Single-residue changes in a nanobody that binds a truncated resolvase

Target, a truncated resolvase from Staphylococcaceae: MAKIGYARVSTQDQSLDGQIDTLEEYGCERIFSEKASGRKTKRTELDKCLDYLREGDILVVYKLDRLGRTTKQLIELSQWLDENSIDLHIIDMNVSTKDAMGKMFFTVLLQS
Starting binder, a nanobody numbered sequentially along its chain rather than by an antibody scheme: EVQLVESGGGLVQAGGSLRLSCVASGIESISYIMAWYRQPPGNERDWVATIVGSRPGYADSVKGRFTVSRDNAKNTLYLQMNSLEPEDTATYYCWDFDYDIWGQGTLVTVSS

Backbone model:
Amino acid sequence: MAKIGYARVSTQDQSLDGQIDTLEEYGCERIFSEKASGRKTKRTELDKCLDYLREGDILVVYKLDRLGRTTKQLIELSQWLDENSIDLHIIDMNVSTKDAMGKMFFTVLLQS
Amino acid sequence: EVQLVESGGGLVQAGGSLRLSCVASGIESISYIMAWYRQPPGNERDWVATIVGSRPGYADSVKGRFTVSRDNAKNTLYLQMNSLEPEDTATYYCWDFDYDIWGQGTLVTVSS
Repeated sequence: MAKIGYARVSTQDQSLDGQIDTLEEYGCERIFSEKASGRKTKRTELDKCLDYLREGDILVVYKLDRLGRTTKQLIELSQWLDENSIDLHIIDMNVSTKDAMGKMFFTVLLQS
Repeated sequence: EVQLVESGGGLVQAGGSLRLSCVASGIESISYIMAWYRQPPGNERDWVATIVGSRPGYADSVKGRFTVSRDNAKNTLYLQMNSLEPEDTATYYCWDFDYDIWGQGTLVTVSS
């Protein structure tokens, strides 16, 4: 069971350092980070992060919107994570899909 | 323009097999995250499978019978459907995560 962090900011003047510090304080042993761009690349840091994750790992993000920009994208990722036995933890909400209460809370958030 | 085109649908008897293809055009490569959905007649679109890189996740209703795969060199996503049941009758759509686009669909009809 490894805690794997993912951090993202816009191309504007937001600092990745704050997110990285928070992920390190949470205990992430590997952190993937990127600034969002207007042009798609072949493999994003998110893609590399997802490829790194293994069954039993925990994907940790500061906020849910770091994983995608639309509800469809968030639902898609959460379904895939669940089917591959990878837990998701969202720091700012203190929600983890590791337990039944966290899964229920997360499901309600995606539906709203 | 970016387009997804599904093919391989048709009429098949229960217990049979079909292989669906989804070919992308207008892009250098399909997204790292791709999915299949299906819409049964008169119903909403249901999730079938997602592939992240080469690692899939499946809906419970198709697990063990369907296999999603990709060929990045051909910008193509595949769905191998085995042991088909009448309840698998639907229009099948592929979906690209990064572009958030659907194909036009390919009809699969499974007769008993």

All the structures and binding effects described here come from computation; none has been measured.

Mutant 1. Effect of p.Val52Leu on predicted target engagement: reduced relative to the reference, which is the best binder so far and here the starting one. Residue 52 sits in CDR2, the second of the nanobody's three binding loops. In the reference, the binder's Val52 packs against Leu50 and Trp80, two helix residues of the target. Leucine is just as nonpolar but larger, and the model finds no reliable placement for it. A likely reason is that this spot has little room for extra bulk. The starting binder remains the reference.

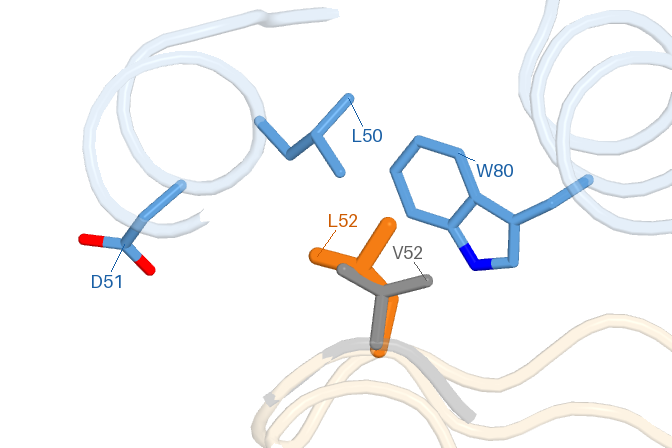
p.Val52Leu in close-up, with the original side chain in gray, the replacement in orange and the target's Leu50, Asp51 and Trp80 in blue. Here and below, any dashes link polar atoms that lie close in one sampled model; a bond that most other predictions lack is treated as absent in the text.

Mutant 2. p.Arg55Met is worth a look, because it is predicted to impair binding to the target. Arg55 is also in CDR2. Its side chain hydrogen-bonds to the backbone of the target's Leu50 and Leu53, while its own backbone hydrogen-bonds to the target's Trp80, on which it also packs. One feature counts against it: the target's Arg54, of like charge, is close by. Methionine removes that repulsion, but it also lacks arginine's hydrogen-bonding group, which probably matters more. Its position in the complex is not predicted reliably, so its new contacts can't be read. The reference stays as it was.

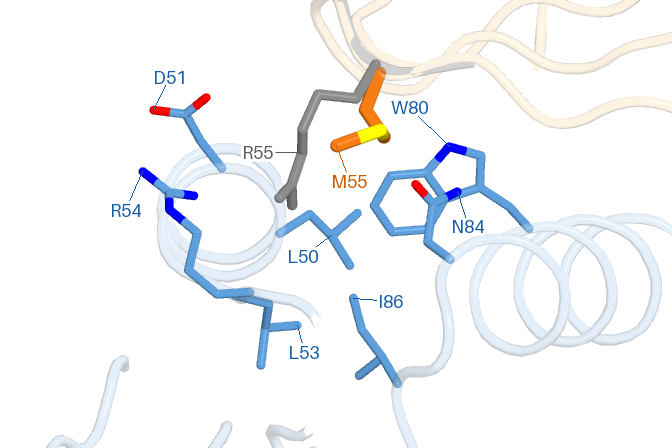
p.Arg55Met laid onto the earlier binder's pose, with the target's Leu50, Asp51, Leu53, Arg54, Trp80, Asn84 and Ile86.

Mutant 3. For predicted binding to the target, p.Ser31Pro is neutral. Residue 31 lies in CDR1, the first binding loop, at the edge of the contact area. Ser31 makes only a glancing contact with the target's Lys40, and Pro31 makes no lasting contact at all. Elsewhere, the binder's Phe97 picks up packing against the target's Leu46. With so little at stake at position 31, a flat result is unsurprising. The change is not carried forward.

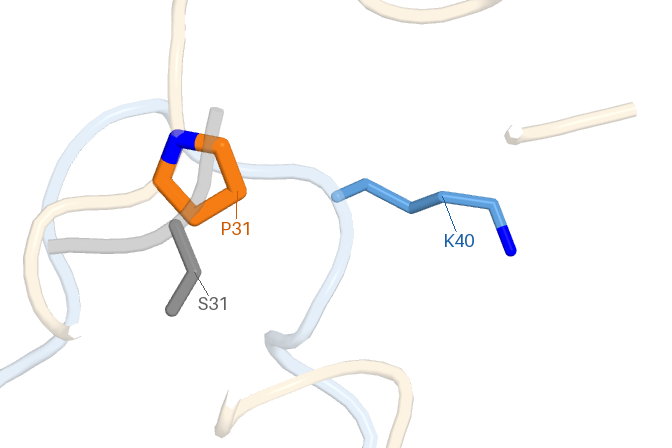
p.Ser31Pro in close-up, beside the target's Lys40.

Mutant 4. With p.Phe97Ser in place, the binder is predicted to underperform the reference. Phe97 belongs to CDR3, the third binding loop. Its ring packs on the target's Gln73 and Leu77, and its backbone hydrogen-bonds to Gln73. Serine is small and polar, so it can't replace the ring's nonpolar surface, and that loss is the probable cause. The model gives no dependable view of what Ser97 touches instead. The starting binder is still the reference.

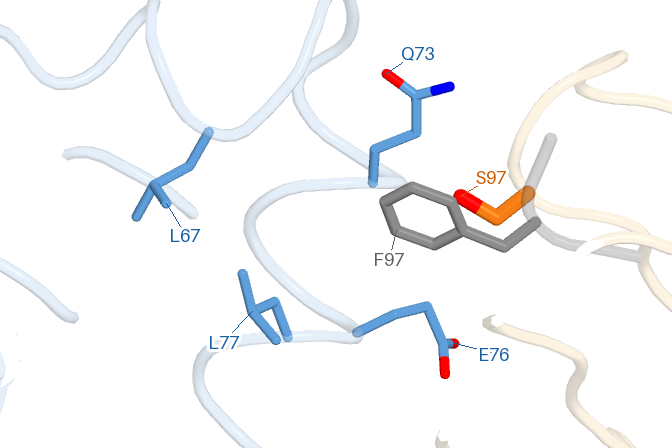
p.Phe97Ser in close-up, with the target's Leu67, Gln73, Glu76 and Leu77.

Mutant 5. Judged against the reference, the p.Val52Thr mutant's predicted hold on the target is looser. This returns to the CDR2 position where leucine was tried. Threonine is close to valine in size but swaps a methyl group for a hydroxyl, so the change tests polarity more than bulk. Val52 packs on the target's Leu50 and Trp80, and a polar group probably suits those largely nonpolar neighbors less well. Thr52 itself has no trustworthy predicted position. The reference does not change.

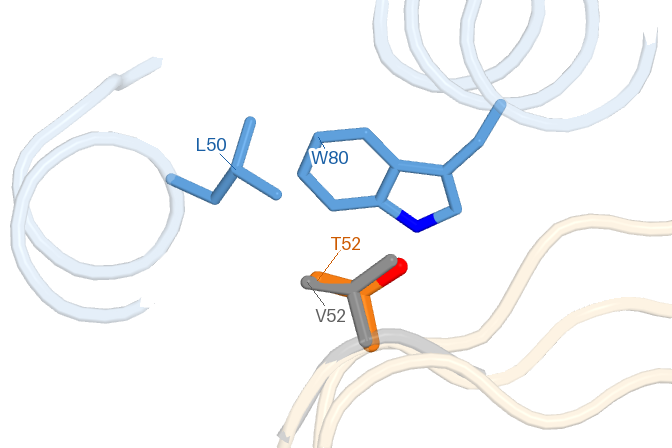
p.Val52Thr in close-up, with the target's Leu50 and Trp80.

Mutant 6. Relative to the reference, p.Gly57Ala makes the nanobody a far better predicted binder of the target. Gly57, in CDR2, has no side chain and only grazes the target's Trp80, Glu83 and Asn84. Ala57 adds a single methyl group, which packs on Trp80 and Glu83. In exchange, the backbone hydrogen bond from the binder's Pro56 to the target's Asn84 disappears. The added nonpolar contact with Trp80 probably helps, though one methyl group doesn't obviously account for so large a gain. The mutant carrying Ala57 becomes the new reference.

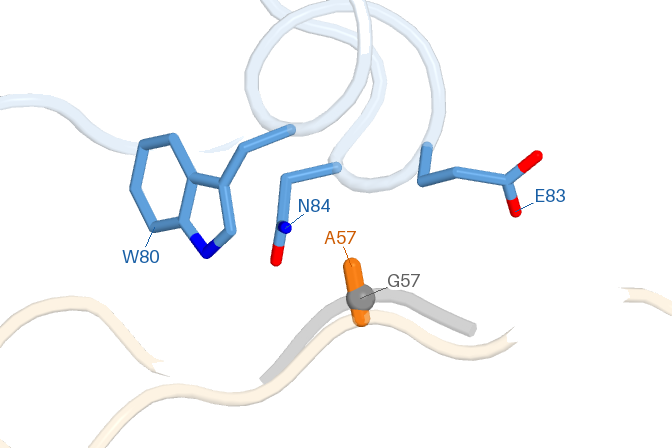
p.Gly57Ala in close-up, with the target's Trp80, Glu83 and Asn84.

Mutant 7. Effect of p.Phe97Trp on predicted target engagement: reduced relative to the reference. This change in CDR3 keeps an aromatic ring but makes it larger. The listed contacts are the same before and after: packing on the target's Gln73 and Leu77, plus the backbone hydrogen bond to Gln73. They therefore don't explain the drop. Tryptophan's extra size may fit less comfortably here, but that is only an inference. Phe97 is kept, and the Ala57 binder remains the reference.

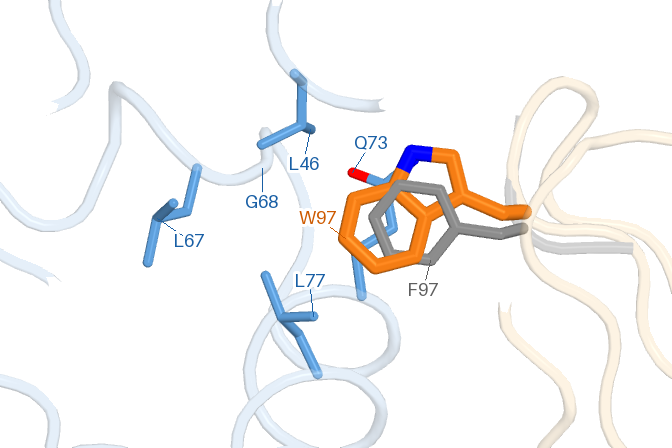
p.Phe97Trp in close-up, with the target's Leu46, Leu67, Gly68, Gln73 and Leu77.

Mutant 8. p.Arg55Phe is worth a look, because it is predicted to impair binding to the target severely. In the reference, the side chain of Arg55 hydrogen-bonds to the backbone of the target's Leu50, Asp51 and Leu53. Phenylalanine can't form such bonds. In the model the nanobody settles on a different part of the target, where Phe55 packs on Met101, Met104, Phe105 and Val108. A nonpolar ring suits those nonpolar residues, yet the new arrangement is predicted to be much the weaker one. The reference keeps Arg55.

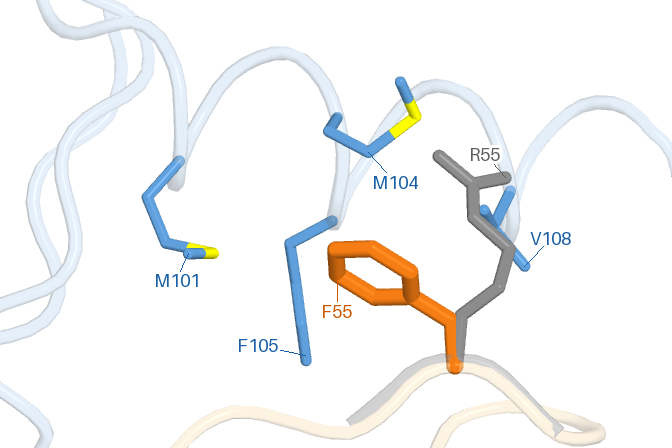
p.Arg55Phe in its new pose, with the earlier binder laid onto it and the target's Met101, Met104, Phe105 and Val108.

Mutant 9. For predicted binding to the target, p.Val52Lys is strongly detrimental. Lysine brings a long, positively charged side chain to the CDR2 position where valine packs on the target's Leu50 and Trp80. Neither the charge nor the length matches what valine offers those residues, which probably underlies the large loss. No placement of Lys52 is reliable enough to show what it touches. Val52 stays in the reference.

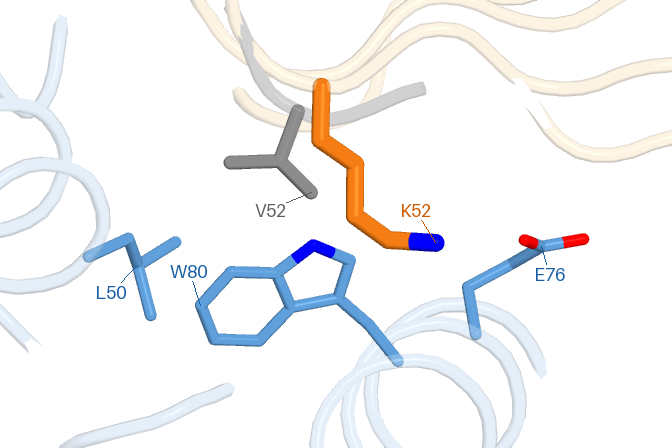
p.Val52Lys in close-up, with the target's Leu50, Glu76 and Trp80.

Mutant 10. With p.Tyr32Glu in place, the binder is predicted to fall far short of the reference. Tyr32, in CDR1, packs on the target's Asp47 and hydrogen-bonds to its Asp51. Glutamate removes the aromatic ring and puts a negative charge near two target residues that are themselves negative. Repulsion is the likely reason for the loss. The model can't place Glu32 with any certainty, so the clash is not seen directly. The reference still carries Tyr32.

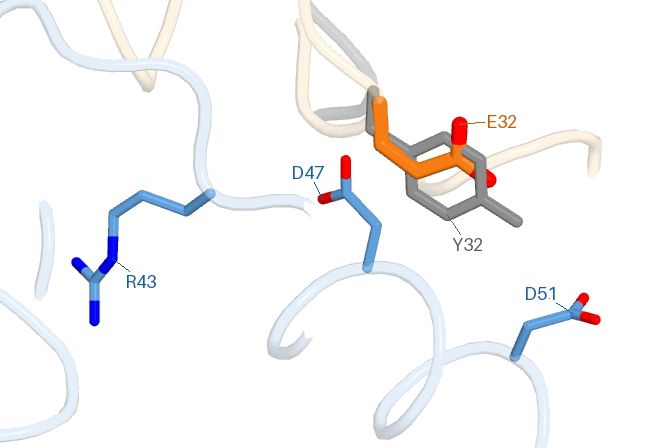
p.Tyr32Glu in close-up, with the target's Arg43, Asp47 and Asp51.

Mutant 11. Judged against the reference, the p.Ala57Lys mutant's predicted hold on the target is neither firmer nor looser. Lys57 packs on the same two target residues as Ala57, Trp80 and Glu83. Around it, the binder's Arg55 loses its backbone hydrogen bond to Trp80, and the binder's Lys63 loses its salt bridge with Glu83. The binder's Asp100, meanwhile, gains packing on the target's Thr70. The contacts don't show why the balance comes out level, and no salt bridge from Lys57 to Glu83 appears. Ala57 is retained.

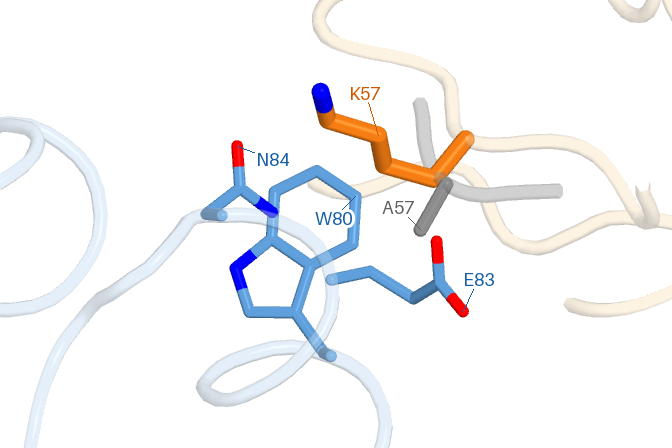
p.Ala57Lys in close-up, with the target's Trp80, Glu83 and Asn84.

Mutant 12. Relative to the reference, p.Phe97Thr makes the nanobody a poorer predicted binder of the target. In this CDR3 change the backbone hydrogen bond to the target's Gln73 survives, but the packing on Gln73 and Leu77 is gone. Threonine is too small to cover the surface that the phenylalanine ring covers, which is the probable cause. The backbone bond alone does not appear to be enough to hold this position. The reference is unchanged.

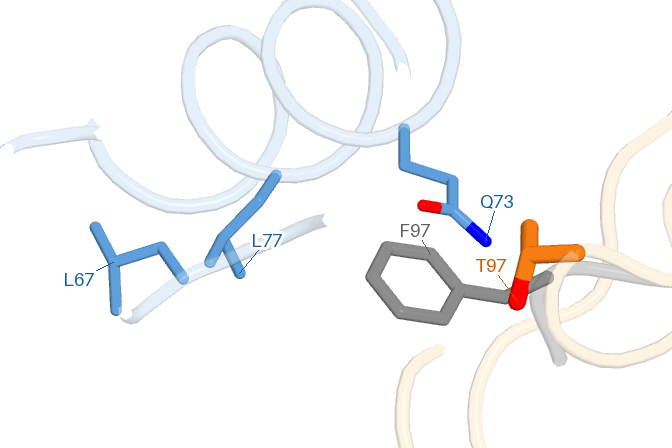
p.Phe97Thr in close-up, with the target's Leu67, Gln73 and Leu77.

Mutant 13. Effect of p.Tyr32Trp on predicted target engagement: improved relative to the reference. The CDR1 position that held tyrosine now carries a larger aromatic side chain. Trp32 keeps the hydrogen bond to the target's Asp51 and the packing on Asp47, and it adds packing on Arg43 and Asp51. The wider ring system probably helps by covering more of the target while still offering a hydrogen bond. The binder with Trp32 and Ala57 is the new reference.

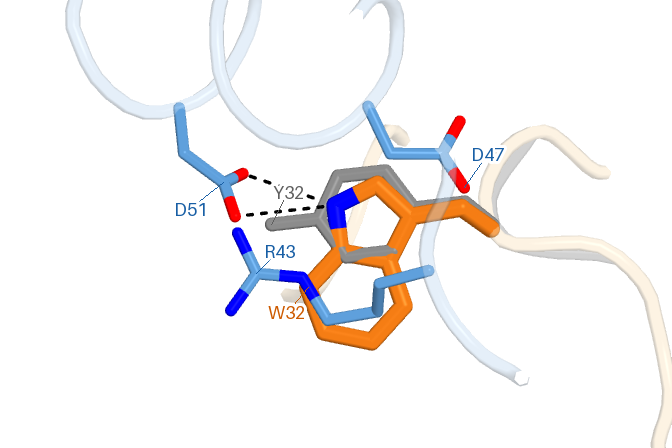
p.Tyr32Trp in close-up, with the target's Arg43, Asp47 and Asp51.

Mutant 14. p.Asp98Leu is worth a look, because it is predicted to impair binding to the target severely. Asp98 is in CDR3, and in the reference its backbone hydrogen-bonds to the target's Arg69. With leucine there, that bond is lost and only a light touch on the target's Gln73 remains. Leucine also takes away a negative charge near a positively charged arginine, which may add to the loss. Asp98 is kept.

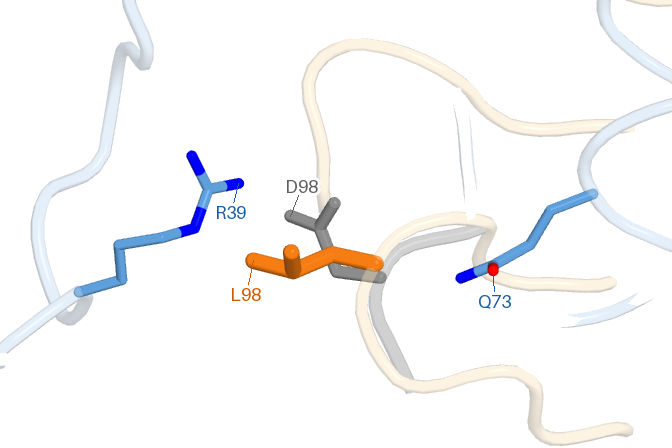
p.Asp98Leu in close-up, with the target's Arg39 and Gln73.

Mutant 15. For predicted binding to the target, p.Thr50Ile is strongly detrimental. Thr50, in CDR2, hydrogen-bonds to the target's Glu76 and packs on Glu76 and Trp80. Ile50 keeps the packing but loses the hydrogen bond, because its side chain is purely nonpolar. Leaving the charged Glu76 without that partner is the likely cost. New packing by the binder's Tyr37 on Glu76 doesn't make up for it. The reference keeps Thr50.

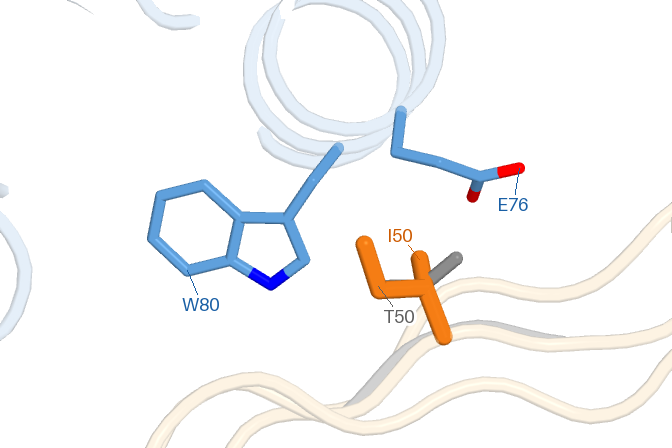
p.Thr50Ile in close-up, with the target's Glu76 and Trp80.

Mutant 16. With p.Phe97Leu in place, the binder is predicted to underperform the reference by a wide margin. Leu97 keeps the backbone hydrogen bond to the target's Gln73 and the packing on it, but no longer packs on Leu77. Leucine is nonpolar but lacks an aromatic ring, so the ring itself probably matters here. Nearby contacts shift too. The binder's Tyr37 loses its hydrogen bond to the target's Lys72 and its packing there. The binder's Asp98 swaps its backbone bond to Arg69 for a salt bridge with that residue, and comes close to the like-charged Asp47. Phe97 stays.

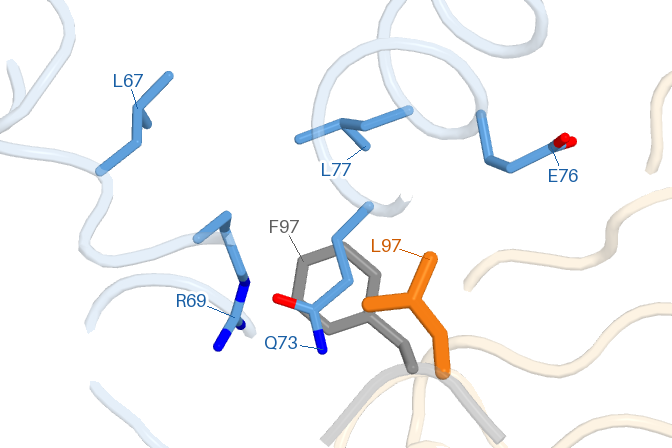
p.Phe97Leu in close-up, with the target's Leu67, Arg69, Gln73, Glu76 and Leu77.

Mutant 17. Judged against the reference, the p.Val52Leu mutant's predicted hold on the target is far looser. The same change was tried on the starting binder; here it joins Trp32 and Ala57. This time Leu52 is placed, packing on the target's Leu50, Asp51 and Trp80. Its neighbors pay for it: the binder's Trp32 loses both its hydrogen bond to Asp51 and its packing there, and the binder's Ile33 comes off Leu50. A salt bridge from the binder's Asp98 to the target's Lys40 doesn't compensate. The larger side chain probably crowds the contacts around it. Val52 remains.

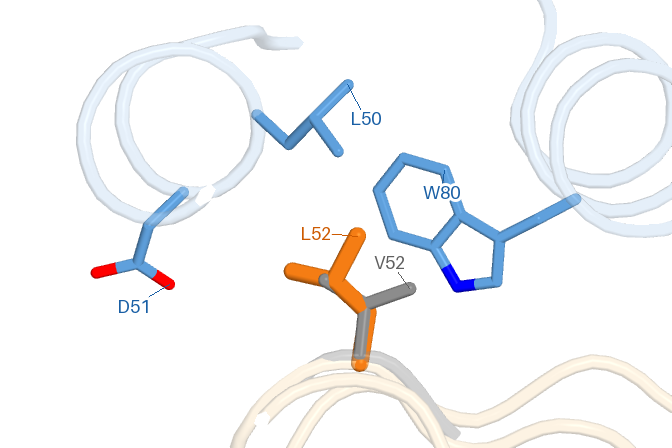
p.Val52Leu in the later binder, with the target's Leu50, Asp51 and Trp80.

Mutant 18. Relative to the reference, p.Trp95His makes the nanobody a better predicted binder of the target. Trp95, in CDR3, packs on the target's Lys72, Gln73 and Glu76. His95 gives up the first two but both packs on and hydrogen-bonds to Glu76. Histidine is polar and can carry a positive charge, so it plausibly suits a glutamate better than tryptophan does. The surroundings rearrange as well. The binder's Ala35 and Tyr37 now pack on Glu76, and the side chain of Tyr37 bonds to the backbone of Lys72 instead of its side chain. Hydrogen bonds from the binder's Thr50 to Glu76 and from its Arg55 to the backbone of Asp51 are lost. This mutant becomes the reference.

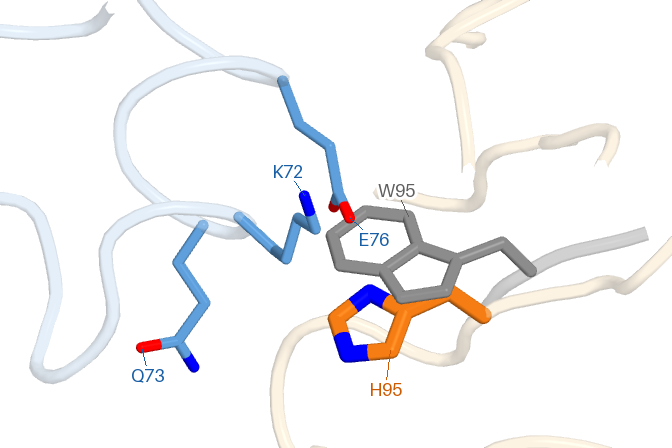
p.Trp95His in close-up, with the target's Lys72, Gln73 and Glu76.

The best binder overall is this last one, which carries p.Tyr32Trp/p.Gly57Ala/p.Trp95His and is predicted to bind far better than the starting nanobody.

Final binder: EVQLVESGGGLVQAGGSLRLSCVASGIESISWIMAWYRQPPGNERDWVATIVGSRPAYADSVKGRFTVSRDNAKNTLYLQMNSLEPEDTATYYCHDFDYDIWGQGTLVTVSS

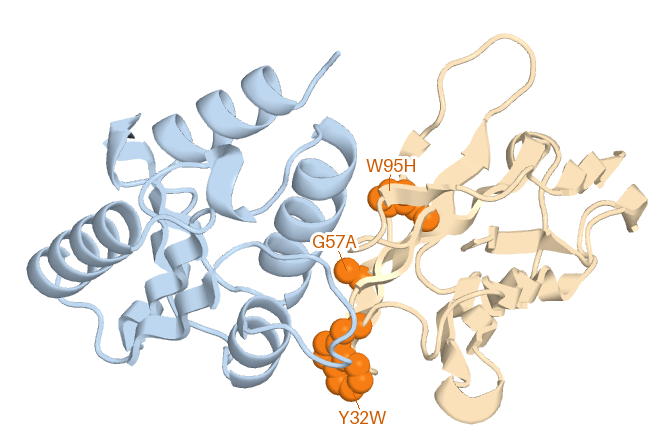
The whole final complex, with the target in pale blue, the binder in pale orange and the side chains that differ from the start shown as orange spheres.

What does this target want from a binder? The predictions favor a snug, nonpolar side chain at position 52, against the target's Leu50 and Trp80: valine outranks leucine, threonine and lysine. At position 97 they favor phenylalanine, beside Gln73 and Leu77. Small polar residues, leucine and the larger tryptophan all do worse, so both the ring and its size seem to count. Position 55 calls for arginine, whose side chain reaches backbone groups of the target that methionine and phenylalanine can't bond to.

Near the target's Asp47 and Asp51, position 32 favors a large aromatic side chain that can also hydrogen-bond, and a negative charge there is best avoided. Around Glu76, polar partners are favored: histidine beats tryptophan at position 95, and threonine beats isoleucine at position 50. Position 57 gains from a small side chain in place of none, while lysine adds nothing over alanine. Aspartate is preferred to leucine at position 98, and position 31 seems to matter little. Positions 31, 50, 95 and 98 each rest on a single change, so those lessons are the most tentative.